# Fitting an antibody to a patch of grease and charge

How do you cover exposed hydrophobic side chains when charged ones sit all around them? This site on a nucleotidyltransferase domain-containing protein from Chloroflexota poses that problem: two neighbouring phenylalanines share a surface with lysines and acidic residues. Burying the rings can pay, but burying a charge without a partner usually costs.

The target sequence: MVSIDSNVAPRGLPPVAETLPAAIETIVRALNPQKIILFGSYACGEPTPDSDVDLLIVWDTDLPKRERVVAVSLLLYPRPFPVDIIVKTPRELEEELPHNFFLREIVSKGVVLYERR

The starting antibody Fv: VH: QVQLVESGGGVVQPGRSLRLSCAASGFTFSSYNLHWVRQTTGKGLEWVAIIRRDGNKKYYADSVKGRLTISRDNSKNTLYLQMNSLRVEDTALYYCARDLHRSPDYHISFAIWGQGTMVTVSS VL: DIQMTQSPSTLSASVGDRVTITCRASQSSSDYVAWYQQKPGKAPNLLIYKDDILHSGVPSRFSGSGSGTEFTLTISSLQPDDFATYYCQQESPPLTFGQGTRVEIK

The two are predicted to dock like this:
Amino acid sequence: MVSIDSNVAPRGLPPVAETLPAAIETIVRALNPQKIILFGSYACGEPTPDSDVDLLIVWDTDLPKRERVVAVSLLLYPRPFPVDIIVKTPRELEEELPHNFFLREIVSKGVVLYERR
Amino acid sequence: QVQLVESGGGVVQPGRSLRLSCAASGFTFSSYNLHWVRQTTGKGLEWVAIIRRDGNKKYYADSVKGRLTISRDNSKNTLYLQMNSLRVEDTALYYCARDLHRSPDYHISFAIWGQGTMVTVSS
Amino acid sequence: DIQMTQSPSTLSASVGDRVTITCRASQSSSDYVAWYQQKPGKAPNLLIYKDDILHSGVPSRFSGSGSGTEFTLTISSLQPDDFATYYCQQESPPLTFGQGTRVEIK
Repeated sequence: MVSIDSNVAPRGLPPVAETLPAAIETIVRALNPQKIILFGSYACGEPTPDSDVDLLIVWDTDLPKRERVVAVSLLLYPRPFPVDIIVKTPRELEEELPHNFFLREIVSKGVVLYERR
Repeated sequence: QVQLVESGGGVVQPGRSLRLSCAASGFTFSSYNLHWVRQTTGKGLEWVAIIRRDGNKKYYADSVKGRLTISRDNSKNTLYLQMNSLRVEDTALYYCARDLHRSPDYHISFAIWGQGTMVTVSS
Repeated sequence: DIQMTQSPSTLSASVGDRVTITCRASQSSSDYVAWYQQKPGKAPNLLIYKDDILHSGVPSRFSGSGSGTEFTLTISSLQPDDFATYYCQQESPPLTFGQGTRVEIK
């Protein structure tokens, strides 16, 4: 089990630890994704009020890449925190991992917030 | 004025070492990931290395792993590239470059470049 | 590794021409490309990022698009300042650049 630094809050908003669970639930209910992974400073660094919440969403979709990010962004409106969203299909993840060192870091060291059974 | 200025290039023999520096000004250095990118006259541009804003993560192109080391000193606003066991194929114009966006960002493009410093490796 | 193949390698054009440069990725992915302009003796300048977003200060005659593995840079009406070499770059690691396209005066 990996903990999130629960005391960091965006300016004028509640701490991310208080708002993140509902945001994840919203994404899961709407999209039924395979997995959601937290990475970046909230996962393994020292987040600040200016830090984005960085999410990798593994979602088996036929949508073009830009429309995927729009779909997630709209689900989170109004945003509970600054967020950076990456969406990959399971196939894209498998094909890219051998040569994308950044994606490998996310998968190996990120915090899994949700995984479909 | 946002600026990156490389220095430390020169002519060296294969197997020797060289250290490049990149002085930064006009932006909050500690907020950005930084890179080295090199260019040869026939081969174009090749990304070499990234260092995260706090210096805790570094990644390298396969062609340079184990020989080149990226580092930074945020107190001096300076990026470094230590080049060991140099080969003729390391001959290139070396640029330091800054990400477009503050760290973190998954999608990387280079908004700020230096003018480059030339490294020539020849016997 | 992902390879980025640009075409053409050299393009001869006149002021006022519409110019299109293509960049093709060796693998299908959800990644974006960036586009750069480089003049002799100068560092590259960012033109376009995330396929089609114009970088600050870049003239509106530049535009980009991308679909699947094929990405394009378009100059709607070539100007004298636009004779240069153009590079695409994959915005995800390993951050591969295309080989470049040199745009020359016809």

Every structure and outcome here comes from computation, and no affinity has been measured. Numbering runs sequentially along each chain. Antibody residues carry VH or VL, and unlabelled residues belong to the target.

In the starting model, VH Trp47, VH Ile50, VH Tyr59 and VL Pro93 gather around Phe101, which sits on a helix. VH Tyr106 lies against its neighbour Phe102 and against Ile86 on a strand, while acidic VL residues face Lys65, Arg66 and Lys88. This antibody is the first lead.

## VH Arg52Lys/VH Tyr106Ser/VL Ser30Phe

Do these mutations help, hinder or neither? Neither, by prediction, so the lead stays.

In CDR-H2, VH Lys52 lacks the arginine's salt bridge to Glu105. In CDR-H3, VH Ser106 keeps Ile86 but gives up Phe102 and a hydrogen bond to Asn100. In CDR-L1, VL Phe30 trades a hydrogen bond to Lys88 for a backbone one to Lys65. The antibody shifts and brings VL Pro94 onto Phe101, which may offset the losses.

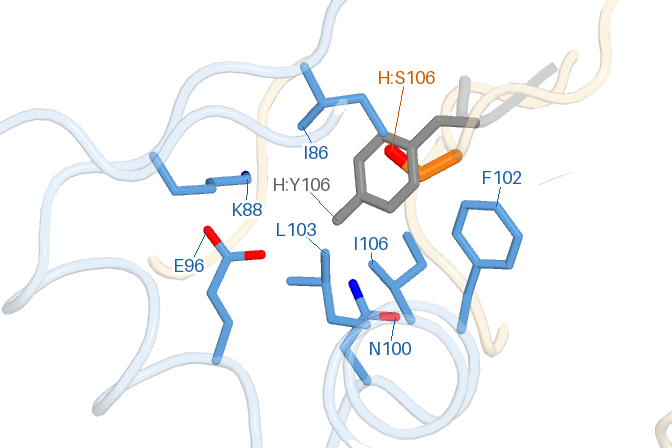
VH Tyr106Ser near Ile86, Asn100 and Phe102, with the old side chain gray, the new one orange and target residues blue. Throughout, dashed lines are the polar contacts of just the one model drawn; only those that persist from model to model count as bonds in the text.

## VH Tyr106Gln/VL Ser30Phe/VL Asp31Phe

How does this design compare with the current lead? It is predicted to bind more weakly and is dropped.

The model finds no reliable placement, so new contacts cannot be read. The mutations remove the ring against Ile86 and Phe102, along with both CDR-L1 side chains that bond to Lys88. Phenylalanine cannot replace the salt bridge from VL Asp31, a plausible cost, though no mutation is isolated.

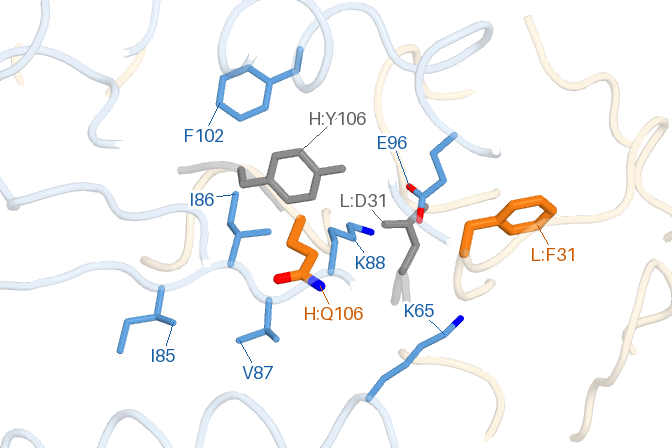
VH Tyr106Gln and VL Asp31Phe, with Lys65, Ile86, Lys88 and Phe102.

## VL Ser28Asn

Is binding diminished by this CDR-L1 mutation? No, it is predicted to be about the same, and the lead is unchanged.

The serine only grazes Glu95, and the asparagine finds no lasting partner. Elsewhere, VL Asp51 gains a salt bridge to Arg66, while the VL Asp31 bridge to Lys88 and the VH Tyr59 hydrogen bond to Glu105 disappear. The position itself seems peripheral.

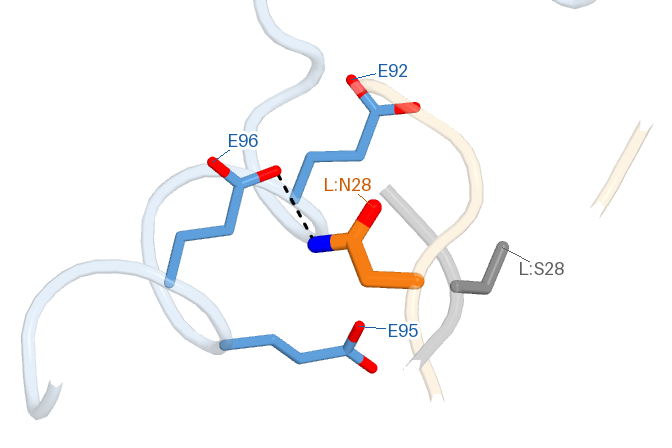
VL Ser28Asn beside Glu92, Glu95 and Glu96.

## VL Asp51Tyr

If the current lead acquires this mutation, which way does binding move? Downward, the model says, so the aspartate stays.

This CDR-L2 residue forms a salt bridge with Lys65, whereas the tyrosine rests against Arg66. VL Asp31 picks up some contact with Lys65, but packing is apparently a poor substitute for a negative charge beside two basic residues.

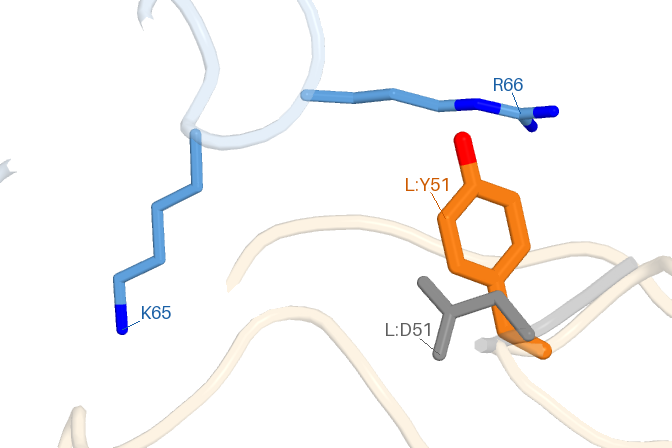
VL Asp51Tyr with Lys65 and Arg66.

## VH His107Tyr/VL Ser29Thr

What is the verdict on this pair? A predicted help, and the design becomes the current lead.

VH His107 in CDR-H3 has no stable contact, while the tyrosine just reaches Ile86 and Lys88. In CDR-L1, VL Thr29 touches Glu96 more lightly than the serine does, and VL Ser30 gains a backbone hydrogen bond to Lys65. These small changes do not show which mutation matters.

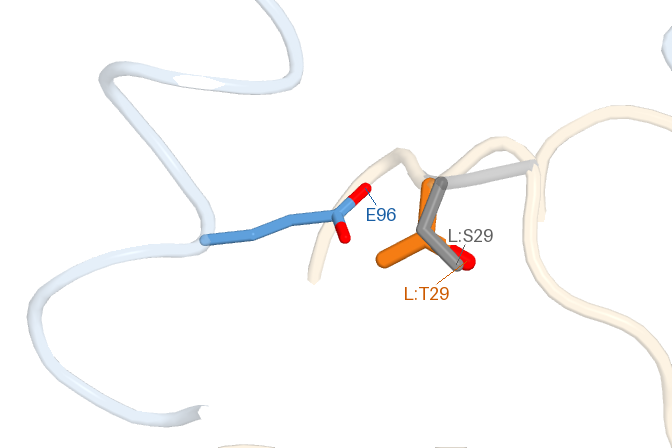
VL Ser29Thr next to Glu96.

## VH Tyr59Leu/VL Asp31Thr/VL Pro93Arg

How does this trio bind relative to the current lead? Far more weakly, by prediction, and it is discarded.

No trustworthy pose emerges. In the lead, VH Tyr59 of CDR-H2 and VL Pro93 of CDR-L3 both cover Phe101 and Phe102, and VL Asp31 pairs with Lys88. Losing a ring and a salt bridge while placing a charge by the phenylalanines could each hurt.

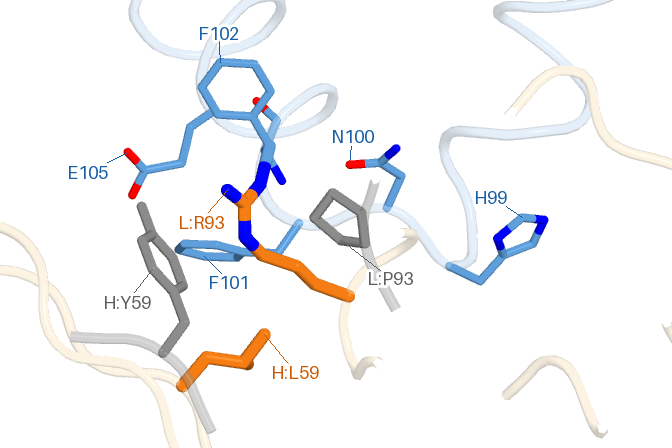
VL Pro93Arg and VH Tyr59Leu around Phe101, Phe102 and Glu105.

## VH Ile50Val/VL Ser30Val/VL Pro93Met

Do these mutations weaken binding? No, they are predicted to strengthen it, and all three enter the lead.

VH Val50 in CDR-H2 largely withdraws from the phenylalanines. VL Met93 covers both, though it lacks the proline's contact with Asn100, and VL Pro94 settles onto Phe101. VL Val30 keeps the backbone hydrogen bond to Lys65 but loses the serine's bond to Glu92. VL Asp31 adds a salt bridge to Lys65, while VL Tyr32 and VL Lys50 lose contacts. Flexible, nonpolar methionine may suit the rings, but the credit belongs to the set.

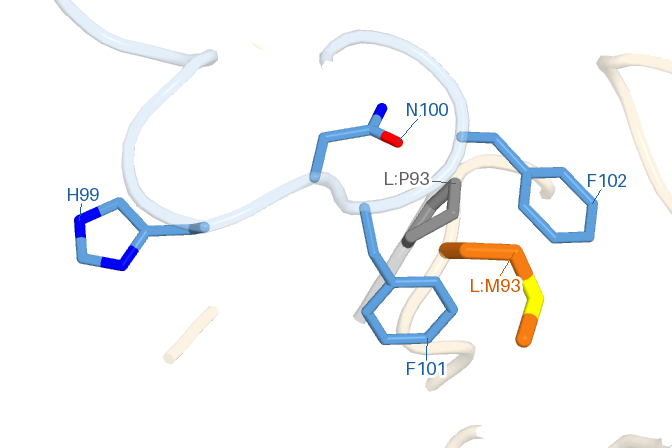
VL Pro93Met near His99, Asn100, Phe101 and Phe102.

## VH Tyr59Phe

Where does binding go if the lead takes this mutation? Probably nowhere: the prediction is about level, and tyrosine is retained.

Removing the hydroxyl removes the hydrogen bond to Glu105, but the ring still sits against Phe101 and Phe102. That bond appears dispensable.

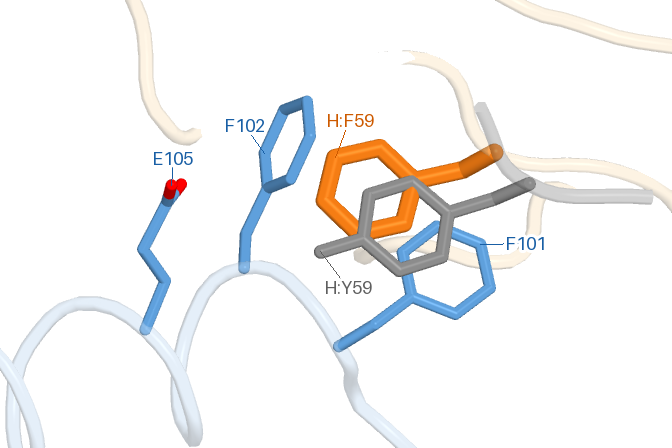
VH Tyr59Phe with Phe101, Phe102 and Glu105.

## VH Tyr106Met/VH Tyr107Asn/VL Ser92Ala

Are these a help, a hindrance or neither? A large hindrance in the model, so none is kept.

VH Met106 preserves contact with Ile86, Phe102, Leu103 and Ile106 but loses hydrogen bonds to Glu96 and Asn100. VH Asn107 leaves Ile86, which the lead's tyrosine now lies against. Position 92 in CDR-L3 is marginal either way. VL Val30 also loses its bond to Lys65, and a few new contacts elsewhere apparently cannot make up the difference.

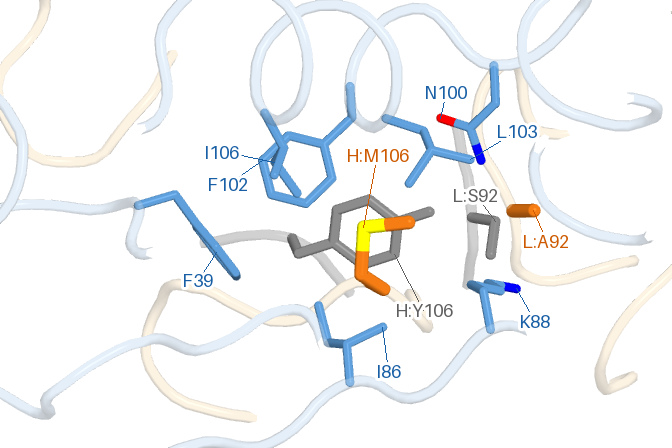
VH Tyr106Met and VL Ser92Ala, with Ile86, Asn100, Phe102 and Ile106.

## VL Thr29Ala/VL Asp31Ser/VL Asp52Glu

How does this design stand against the current lead? Its predicted binding is much weaker, and the lead holds.

VL Glu52 in CDR-L2 keeps the salt bridge to Arg66, and VL Ala29 sheds only faint contacts. VL Ser31, however, exchanges salt bridges with Lys65 and Lys88 for a backbone hydrogen bond to Lys65. That lost charge is the likeliest cause, even though the aspartate sits near the similarly charged Glu96.

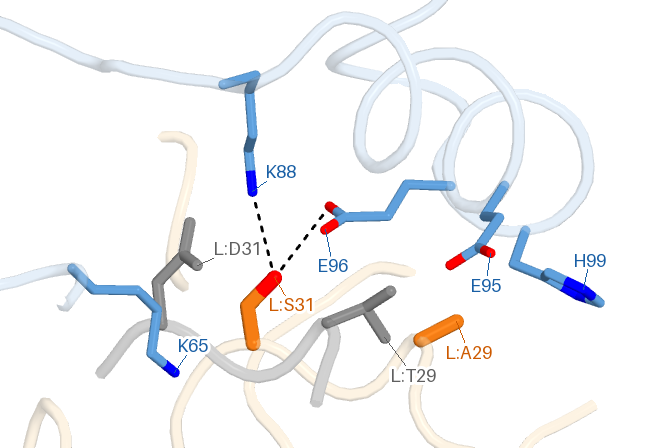
VL Asp31Ser and VL Thr29Ala, with Lys65, Lys88 and Glu96.

## VH Tyr59Val

Does binding suffer with this mutation? Yes, it is predicted to fall, and the design is set aside.

Valine reaches Phe101 but neither Phe102 nor Glu105. VH Trp47 and VL Met93 also lose Phe101, although VH Lys57 moves onto it. Since phenylalanine is tolerated here, the ring probably matters, both for covering the target and for supporting nearby contacts.

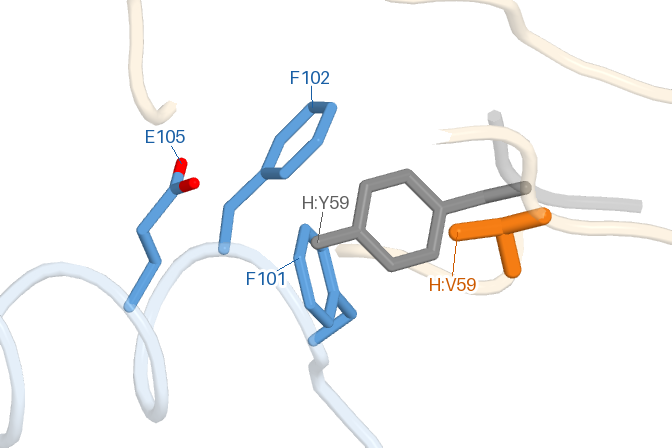
VH Tyr59Val with Phe101, Phe102 and Glu105.

## VH Lys57Asp

Which way would this charge reversal move binding? Sharply downward, according to the prediction, so lysine remains.

This CDR-H2 lysine sits near Lys109, and an acid might seem a natural partner. Yet the aspartate makes no lasting contact, and bonds from VH Tyr59 to Glu105, VL Val30 to Lys65 and VL Asp51 to Arg66 vanish. Repulsion from Glu105 is conceivable, but the local contacts do not explain so large a drop.

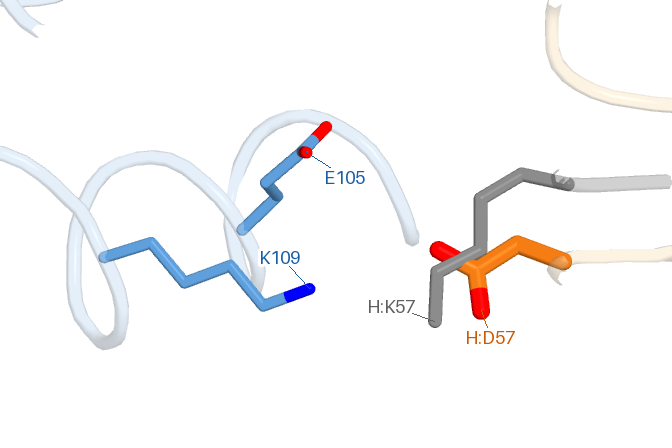
VH Lys57Asp near Glu105 and Lys109.

## VH Pro104Leu/VH Tyr106Trp

Does this CDR-H3 pair help or hinder? It is predicted to hinder greatly and is not adopted.

VH Pro104 rests on Gly40, while the leucine merely brushes Asp84. VH Trp106 keeps Ile86 and Phe102 and reaches Phe39 and Asp84, but loses Leu103, Ile106 and the tyrosine's hydrogen bonds. The pose shifts, perhaps because the ring is too bulky or the loop needs proline's stiffness.

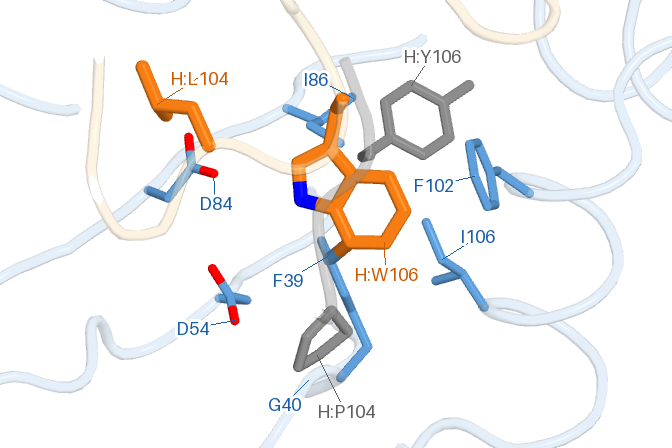
VH Tyr106Trp and VH Pro104Leu, with Phe39, Gly40, Asp84, Ile86 and Phe102.

## VL Pro94Ser

How does this design compare with the lead? It is computed to bind far more weakly, and proline stays.

The CDR-L3 proline lies against Phe101, while serine has no steady partner. Despite some new packing elsewhere, VH Tyr59 loses Phe102, and VL bonds to Lys65 and Arg66 break. Proline probably supplies both a nonpolar surface and a constrained loop shape.

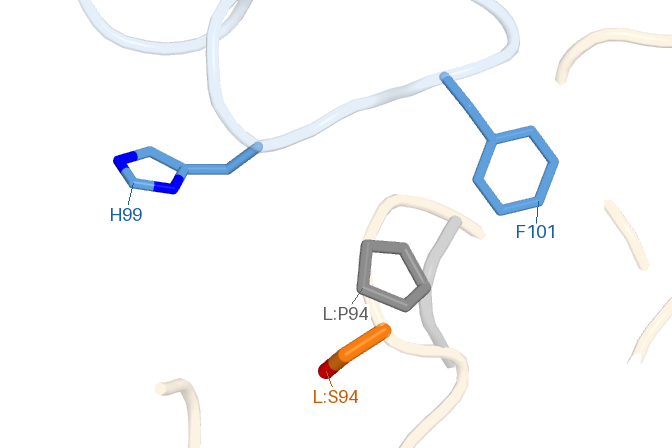
VL Pro94Ser beside His99 and Phe101.

## VH Asn33Asp

Is binding reduced by this CDR-H1 mutation? No, it is predicted to improve, and the design takes the lead.

The asparagine hardly touches Phe102, and the aspartate makes no stable target contact. Direct contacts leave the gain unexplained, though an effect on neighbouring loops is possible.

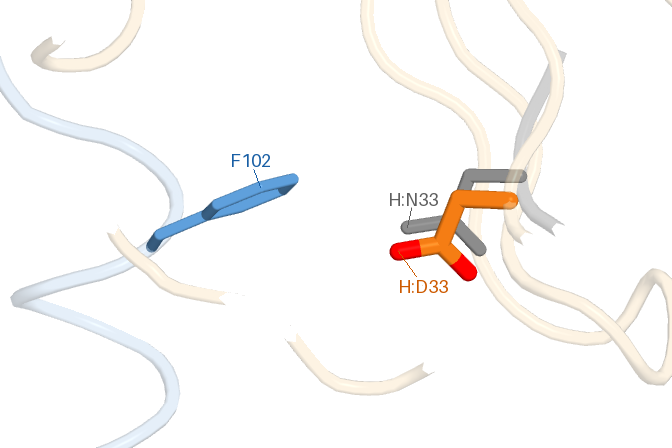
VH Asn33Asp near Phe102.

## The resulting antibody

The best design carries VH Asn33Asp/Ile50Val/His107Tyr and VL Ser29Thr/Ser30Val/Pro93Met. It is predicted to bind far better than the start, with a confidently modelled interface that includes salt bridges from VH Arg53 to Glu46 and VL Lys50 to Asp84.

Its sequence: VH: QVQLVESGGGVVQPGRSLRLSCAASGFTFSSYDLHWVRQTTGKGLEWVAVIRRDGNKKYYADSVKGRLTISRDNSKNTLYLQMNSLRVEDTALYYCARDLHRSPDYYISFAIWGQGTMVTVSS VL: DIQMTQSPSTLSASVGDRVTITCRASQSTVDYVAWYQQKPGKAPNLLIYKDDILHSGVPSRFSGSGSGTEFTLTISSLQPDDFATYYCQQESMPLTFGQGTRVEIK

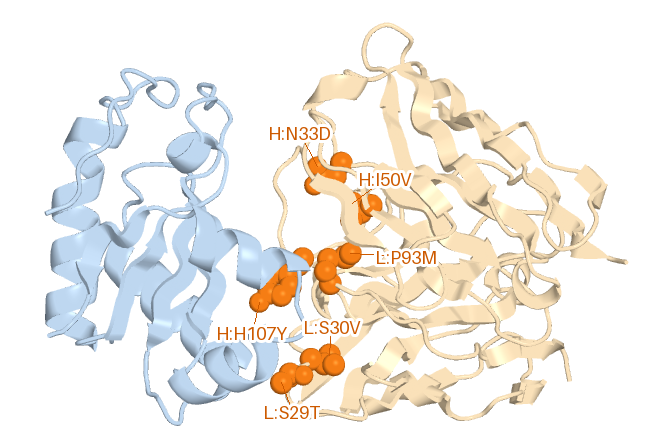
The whole final complex, with the target pale blue, the antibody pale orange and side chains that differ from the start as orange spheres.

## What this target wants

The predictions favor nonpolar cover for Phe101 and Phe102: an aromatic ring at VH 59, with or without a hydroxyl, and proline at VL 94, alongside VH Trp47 and VL Met93. Tyrosines at VH 106 and 107 extend that cover to Ile86. The case for them comes from combined mutations, and one design with serine at VH 106 holds level in a shifted pose.

Around the basic patch of Lys65, Arg66 and Lys88, the predictions favor acids. Every design that replaces VL Asp31 fares worse, always with other mutations present, and VL Asp51Tyr does so alone.

They argue against shrinking VH 59 to valine, putting serine at VL 94, or reversing VH Lys57 just because a like charge is nearby. They also favor VH Asp33, which shows that a useful residue need not hold a steady contact with the target.